Interviewer: The binder, a nanobody, covers a surface of strands, loops and a helix end on an HTH deoR-type domain-containing protein from a Flavobacteriia bacterium.

The target is: MYFLDKLNVLTQRLDAKYDVFKSKGRYLNERQKEIKEYLIINQPLKISDIAKRFENININTIKKDLQYMKKEQIIISVGKGKGTIYLIEKEK

The starting binder is: EVQLQASGGGLVQAGGSLRLSCAASRSISDFYLLGWYRQAPGKQRELVASINFYGNTNYPDSVKGRFAISRDNAENTVYLQMNSLKPEDTAVYYCNTIEDAKGEFWGQGTQVTVSS

In silico complex, binder last:
């Protein structure tokens, strides 16, 4: 009983620390880091703007990169289709 | 939802300066992006300045070093300081905002005319 309560407290502390690391420790490959840096300097950007900057990379690869970065809360998208623009996400 | 009112346009001689204002109907302090665009007759609308939530600014080469975007969060207002104006800066200037992922909001345009 007492020991299990101590384990629950430790588990909650580890979960909270992992959540902080997860929100700050999103890992990008080198291409995705370049896309992020380009956005910081040049936002707002459309997919066509990003594709023009990274013209040696298949557009579908760039789309997958943007989907991943959005899922990981590194960027947001606004709008739909070819008019979609991308911005750097806020830190809370 | 947010309403934007742009003002400060007018006629100015080449080499002169103007400051445009864009008053928002509510707080802009946490918006993702605040921007100024322009459209000259027969041309597509183009970005001339943006400032994001972190204070990063972006300018095209055509205005870099001459134009400066800023904001006053206490007055819910975005500014565009335009210096060393050229006749090719003649256009209707629009402000816009991105509050969140839902979309862009645009103000009415203000005419800037630069005479030679």
């Amino acid at each position: 009983m007492y020991f299990l309560d101590k384990l629950n407290v430790l588990t909650q502390r580890l979960d909270a620390k992992y959540d902080v690391f997860k929100s700050k420790g999103r890992y990008l490959n080198e291409r995705q880091k370049e896309i992020k840096e380009y956005l910081i300097i040049n936002q707002p950007l459309k997919i066509s703007d990003i594709a023009k900057r990274f013209e040696n990379i298949n557009i579908n690869t760039i789309k997958k990169d943007l989907q991943y970065m959005k899922k990981e809360q590194i960027i947001i998208s606004v709008g739909k289709g070819k008019g979609t623009i991308y911005l750097i996400e806020k830190e809370k | 939802e947010v309403q934007l009112q742009a003002s400060g346009g007018g006629l100015v001689q080449a080499g002169g300066s103007l400051r445009l204002s864009c008053a928002a109907s509510r707080s802009i302090s946490d918006f993702y992006l605040l921007g100024w665009y322009r459209q000259a007759p027969g041309k597509q609308r183009e970005l001339v300045a943006s400032i994001n939530f972190y204070g990063n600014t972006n300018y095209p080469d055509s205005v870099k070093g001459r134009f400066a975007i800023s904001r006053d969060n206490a007055e819910n207002t975005v500014y565009l300081q335009m210096n060393s104006l050229k006749p090719e800066d003649t256009a209707v200037y629009y402000c816009n905002t991105i509050e969140d992922a839902k979309g862009e909001f645009w103000g009415q345009g203000t005419q800037v005319t630069v005479s030679s």

Designer: All structures and binding effects here are computed, not measured. Numbering is sequential along each chain, without an antibody scheme. Each candidate is compared with the template, the best design so far.

Interviewer: Is p.Leu33Met/p.Asn52Thr/p.Tyr54Leu bad news for predicted binding?

Designer: No, it's predicted to be good news, and becomes the template. The pose shifts. In CDR1, Met33 keeps target Pro44 but leaves Leu87. In CDR2, Thr52 adds a hydrogen bond to target Gln43, while Leu54 trades tyrosine's contacts around target Glu89 to Glu91 for hydrophobic Ile40. Binder Asn56 now bonds to the backbone of target Ile40 and Ile41. No single change can take the credit.

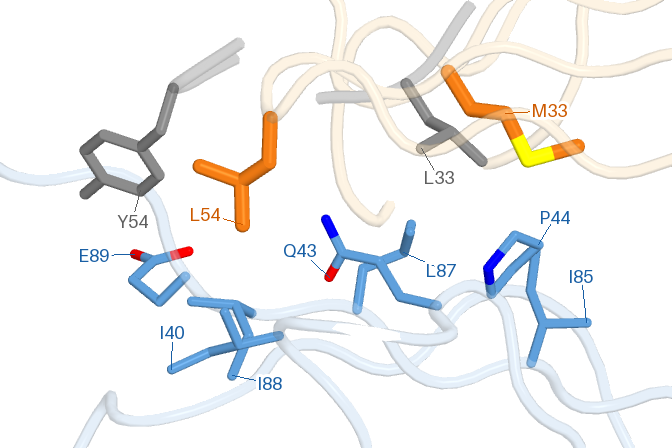
Changes p.Tyr54Leu/p.Leu33Met near target Ile40, Pro44 and Leu87, with old side chains gray, new ones orange and target residues blue. The close-ups each come from a single predicted structure, whose polar contacts are dashed; the text counts only contacts that most of the models share.

Interviewer: Is p.Met33Phe worth synthesizing for tighter binding?

Designer: No, it's predicted to bind far worse. Phe33 still meets target Pro44, but binder Thr52 and Asn56 lose their hydrogen bonds to target Gln43 and the Ile40–Ile41 backbone. The rigid ring may displace CDR2.

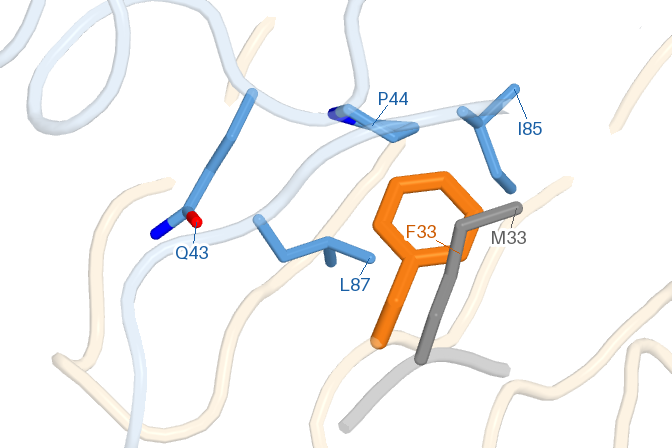
Change p.Met33Phe near target Gln43 and Pro44.

Interviewer: Would p.Tyr32Asn/p.Thr52His/p.Phe53Tyr strengthen the grip?

Designer: No, the predicted grip weakens greatly, with no reliable placement on the target. In the template, binder Tyr32 lies against target Ile76, Leu87, Glu89 and Lys90, Thr52 bonds to Gln43, and Phe53 touches Ile88 and Lys90. Any of these changes could be responsible.

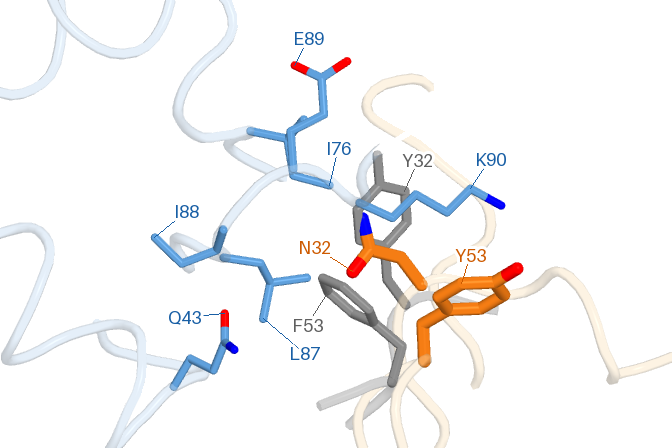
Changes p.Tyr32Asn/p.Phe53Tyr near target Leu87, Ile88 and Lys90.

Interviewer: Is it correct that p.Phe31Tyr/p.Ala101Leu/p.Gly103Ser outperforms the template?

Designer: Incorrect; it's predicted to fall far short, and its pose is uncertain. Binder Phe31 and Gly103 only grazed target Lys90 and Val78, while Ala101 in CDR3 rested on Ile76. Every replacement is larger, so crowding is plausible.

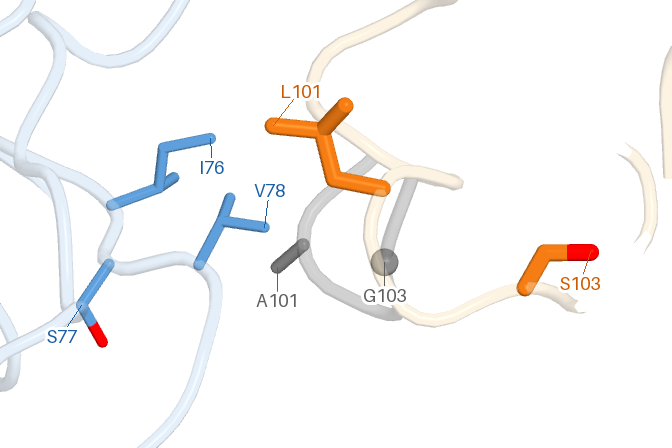
Changes p.Ala101Leu/p.Gly103Ser, laid onto the template's pose near target Ile76 and Val78.

Interviewer: Is p.Phe31Val/p.Gly103Ala bad news?

Designer: No, predicted binding improves, making this the template. Val31 still only brushes target Lys90, and Ala103 has no lasting contact. Binder Glu104 gains target Val78, and binder Ile98 moves from Ile85 to Leu87, so the benefit may be indirect.

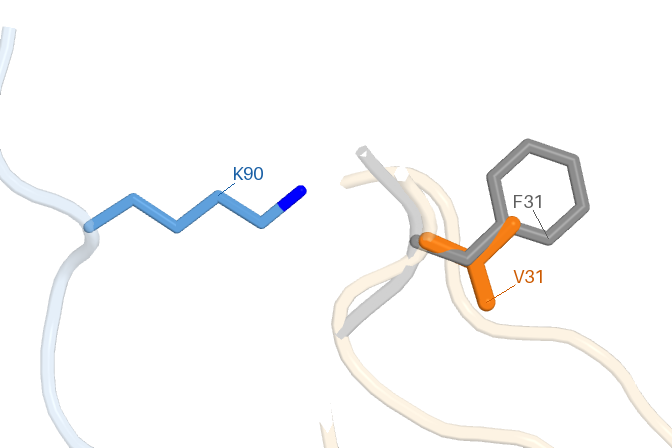
Change p.Phe31Val near target Lys90.

Interviewer: Is p.Lys102Tyr worth making?

Designer: Probably not; predicted binding is about the same, so the template stays. Neither side chain holds a contact with the target from this CDR3 position.

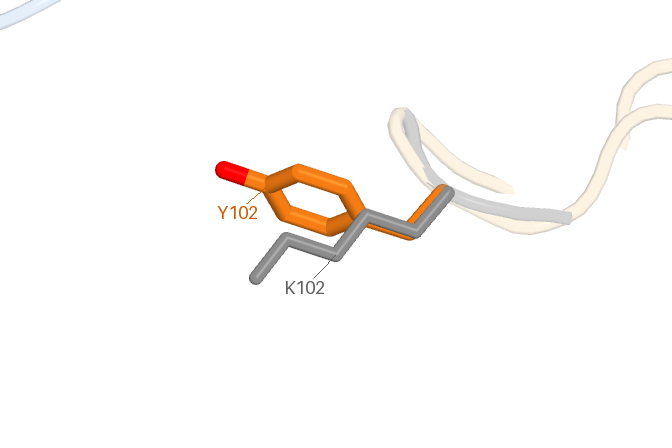
Change p.Lys102Tyr, with no target residue close enough to draw.

Interviewer: Would p.Phe53Glu tighten the grip?

Designer: No, it's expected to weaken sharply, and no dependable pose emerges. Binder Phe53 lay against target Ile88 and Lys90. Glutamate might seem a partner for lysine, but this spot apparently needs nonpolar bulk more than charge.

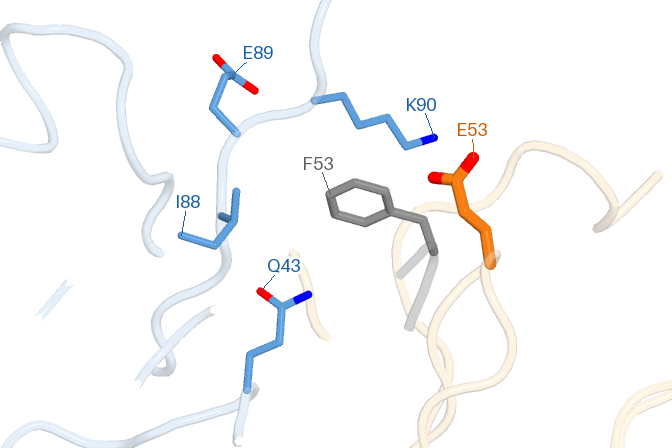
Change p.Phe53Glu, laid onto the template's pose near target Ile88 and Lys90.

Interviewer: Does p.Thr52Phe outperform the template?

Designer: No, it underperforms badly in the prediction, without a trustworthy pose. Small Thr52 both touched and hydrogen-bonded to target Gln43. Phenylalanine has no hydroxyl and probably doesn't fit.

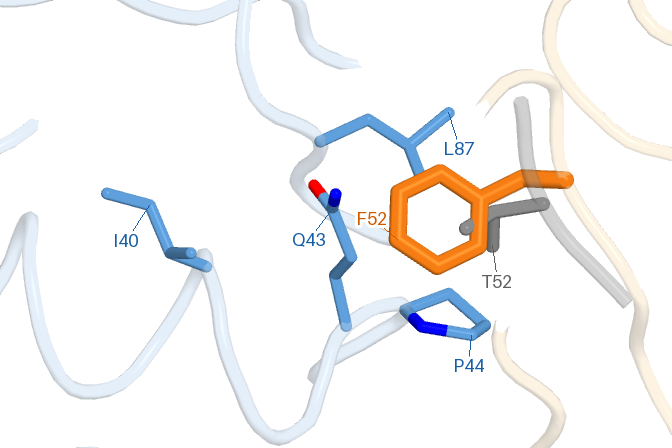
Change p.Thr52Phe near target Gln43 and Pro44.

Interviewer: Is p.Leu54Phe bad news for the binder?

Designer: Yes, predicted binding is far worse. The ring meets target Ile88 instead of Ile40. Hydrogen bonds vanish from binder Tyr32, Thr52 and Asn56 to the target's Lys90 backbone, Gln43 and Ile40 backbone, respectively. Shape seems to matter as well as hydrophobicity.

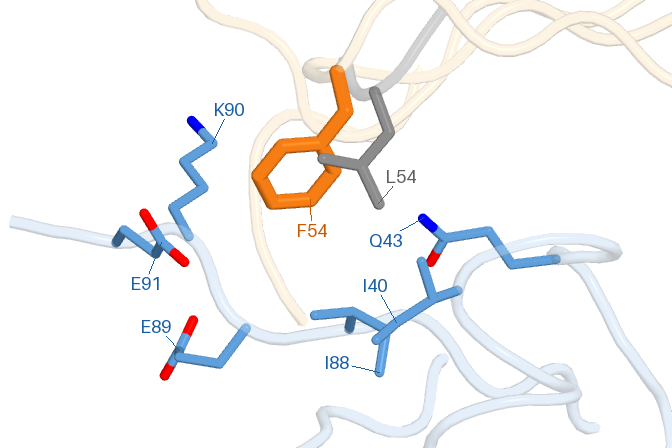
Change p.Leu54Phe near target Ile40 and Ile88.

Interviewer: Would p.Val31Phe/p.Leu54Ser/p.Asn56Ser be worth synthesizing?

Designer: No, expect much weaker binding. Ser54 loses target Ile40, and Ser56 lacks asparagine's hydrogen bonds to Gln43 and the Ile40–Ile41 backbone. The serines are probably too short. Phe31, like valine, only skims target Lys90.

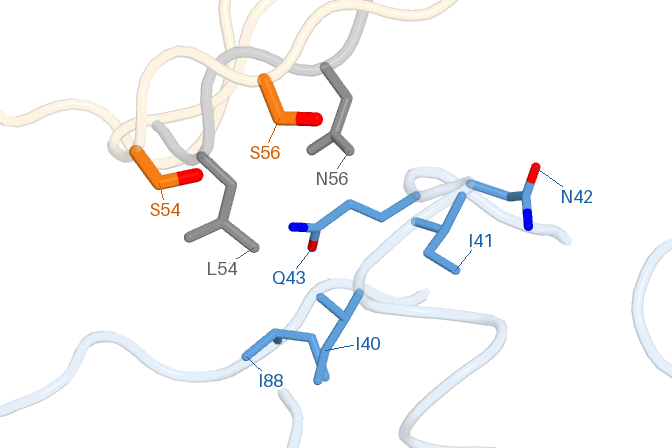
Changes p.Asn56Ser/p.Leu54Ser near target Ile40, Ile41 and Gln43.

Interviewer: Would p.Asp30Gly/p.Tyr32Asp strengthen the hold?

Designer: No, the modelled hold is far weaker, and the placement unreliable. Binder Asp30 bonded to target Lys90 through its backbone, which glycine could still do. Replacing Tyr32's ring with a negative charge beside target Glu89 is the likelier cause.

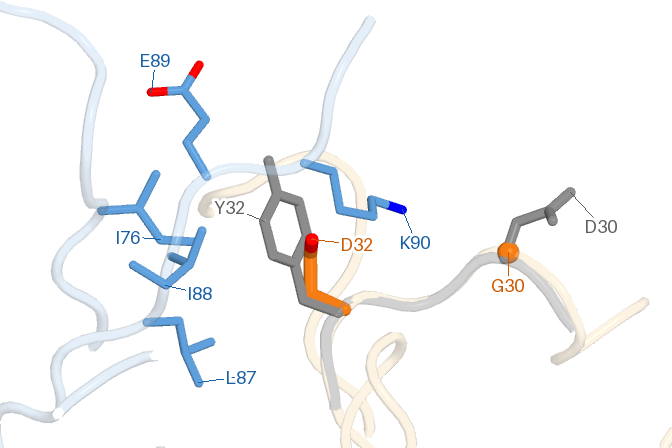
Changes p.Tyr32Asp/p.Asp30Gly near target Glu89 and Lys90.

Interviewer: Is it correct that p.Val31Phe/p.Met33Leu/p.Thr52Asn beats the template?

Designer: Incorrect; restoring these starting residues is predicted to be far worse. Phe31 remains peripheral, Leu33 swaps target Ile85 for Leu87, and Asn52 touches Gln43 without bonding to it. Binder Leu54 also loses target Ile40, and binder Asn56 its bonds to Ile41 and Gln43, suggesting these positions work together.

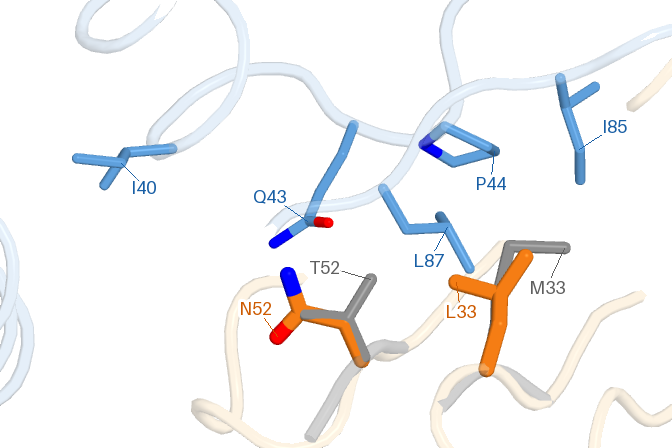
Changes p.Met33Leu/p.Thr52Asn near target Gln43, Pro44 and Leu87, with the old binder laid onto the new pose.

Interviewer: Is p.Tyr32Phe bad news?

Designer: Yes, predicted binding drops. The ring keeps its contacts with target Ile76, Leu87, Glu89 and Lys90, but the hydrogen bonds to Glu89 and the Lys90 backbone disappear. That points to a role for tyrosine's hydroxyl.

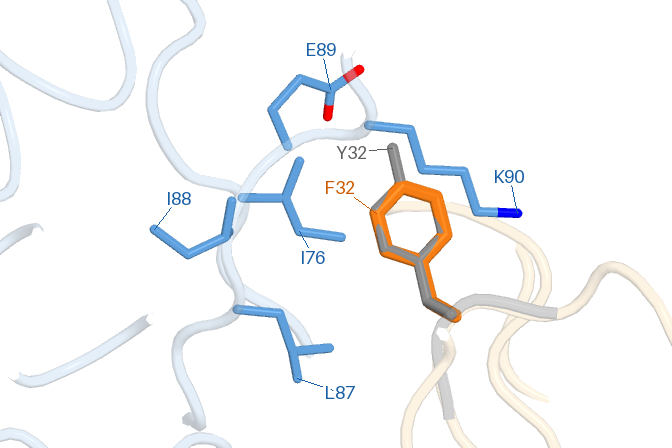
Change p.Tyr32Phe near target Leu87, Glu89 and Lys90.

Interviewer: Is p.Asp30Val/p.Ser50Gly/p.Asn56Pro worth making?

Designer: No, it's predicted to bind worse. Val30 keeps the backbone bond to target Lys90, but Gly50 loses Pro44. Pro56, which cannot donate hydrogen bonds, gives up target Ile40, Ile41 and Gln43. The CDR2 losses probably matter most.

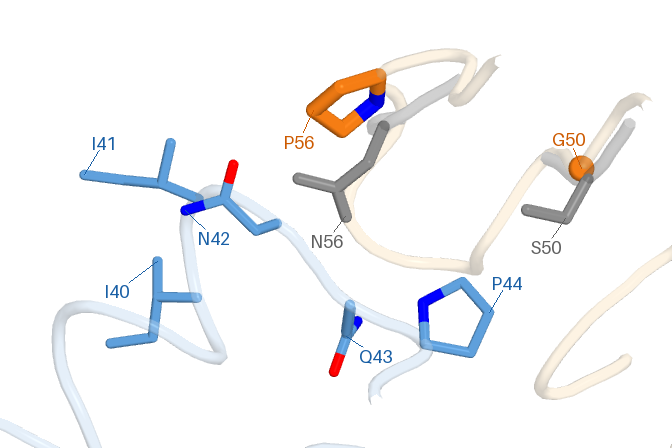
Changes p.Asn56Pro/p.Ser50Gly near target Ile40, Gln43 and Pro44.

Interviewer: Would p.Thr57Ile strengthen the grip?

Designer: Yes, the predicted grip strengthens, and this becomes the template. Neither residue at this CDR2 position steadily touches the target. Elsewhere, binder Asp30 gains a salt bridge with target Lys90, and binder Ile98 leaves Leu87. The contacts don't explain how the change does this.

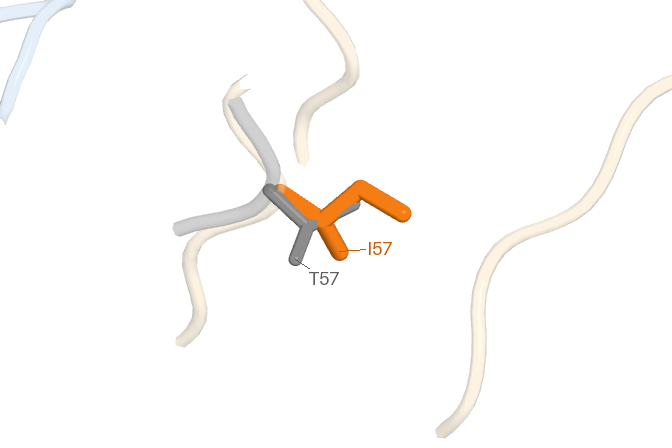
Change p.Thr57Ile, with no target residue close enough to draw.

Interviewer: Does p.Val31Phe/p.Thr52Asn/p.Leu54Phe outperform that template?

Designer: No, it's predicted to trail far behind. Phe31 hardly reaches the target. Phe54 adds target Gln43 to leucine's Ile40 and Ile88, but Asn52 makes no hydrogen bond there. The binder's Asp30 salt bridge and Asn56 bond to target Ile41 also go. Extra packing apparently doesn't replace these polar links.

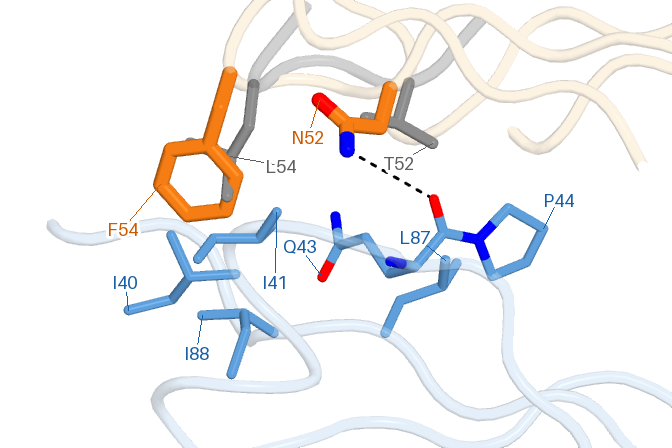
Changes p.Leu54Phe/p.Thr52Asn near target Ile40, Gln43 and Ile88.

Interviewer: Is p.Tyr32Val/p.Thr52Arg bad news?

Designer: Yes, predicted binding is much poorer, with no credible pose. Valine lacks the reach and hydroxyl that Tyr32 used at target Glu89 and Lys90, and arginine may be too long for Thr52's place against target Gln43. Their effects can't be separated.

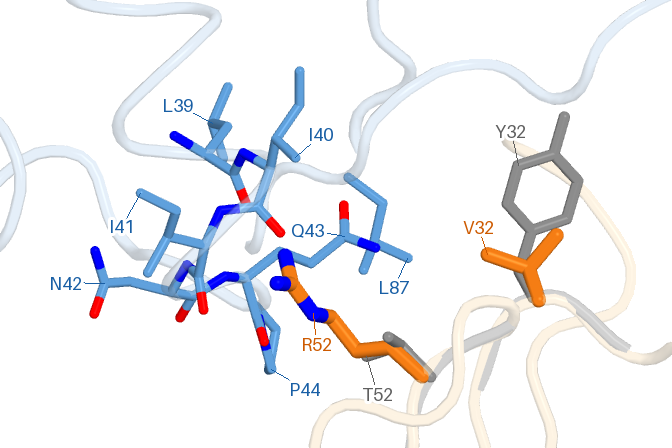
Changes p.Tyr32Val/p.Thr52Arg, laid onto the template's pose near target Gln43 and Leu87.

Interviewer: Is p.Tyr32Asp alone worth synthesizing?

Designer: No, it's predicted to bind far worse. Of tyrosine's partners, Asp32 retains only target Lys90, and it may repel Glu89. The binder also loses the Asp30 salt bridge and Ala101's contact with target Ile76.

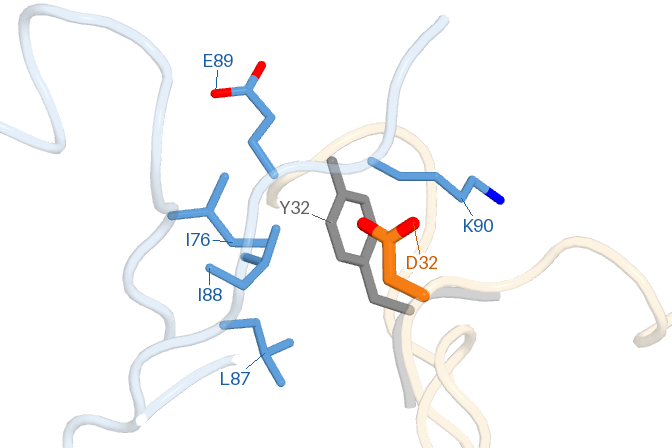
Change p.Tyr32Asp near target Ile76, Glu89 and Lys90.

Interviewer: Would p.Tyr32Arg strengthen the grip?

Designer: No, the computed grip weakens. Arg32 forms a salt bridge with target Glu89 and touches Ile76 and Lys90, but loses Leu87 and the bond to Lys90's backbone. The binder's Asp30 salt bridge and Ala101 contact go too. Matching the charge seems not to make up for losing tyrosine.

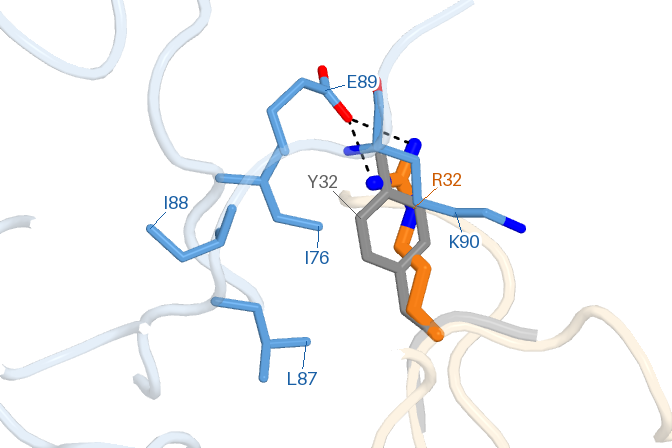
Change p.Tyr32Arg near target Ile76, Glu89 and Lys90.

Interviewer: Which design is best overall?

Designer: The one carrying p.Phe31Val/p.Leu33Met/p.Asn52Thr/p.Tyr54Leu/p.Thr57Ile/p.Gly103Ala. It's predicted to bind far better than the start, with a confidently modelled interface.

Its sequence is: EVQLQASGGGLVQAGGSLRLSCAASRSISDVYMLGWYRQAPGKQRELVASITFLGNINYPDSVKGRFAISRDNAENTVYLQMNSLKPEDTAVYYCNTIEDAKAEFWGQGTQVTVSS

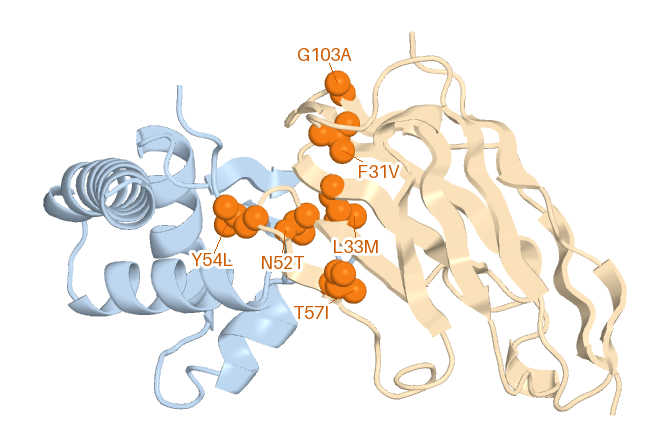
The whole final complex, with the target pale blue, the binder pale orange and side chains that differ from the start as orange spheres.

Interviewer: So what does this target want from a binder?

Designer: The predictions favor tyrosine at binder position 32, with its ring against target Ile76 and Leu87 and hydrogen bonds to Glu89 and the Lys90 backbone. Nearby, binder Asp30 pairs with target Lys90, and flexible Met33 fits against Pro44 and Ile85.

In CDR2, they favor small, polar Thr52 at target Gln43, nonpolar Phe53 against Ile88 and Lys90, aliphatic Leu54 against Ile40 and Ile88, and Asn56 bonding to Gln43 and the Ile40–Ile41 backbone. CDR3 adds contacts with target Ile76 and Val78. Binder Ile57, and Val31 with Ala103, seem to help indirectly.

They argue against replacing binder Tyr32, putting phenylalanine at 33, 52 or 54, or placing a negative charge at 53. On this surface, they favor side chains that fill hydrophobic spots while leaving the neighboring hydrogen bonds intact.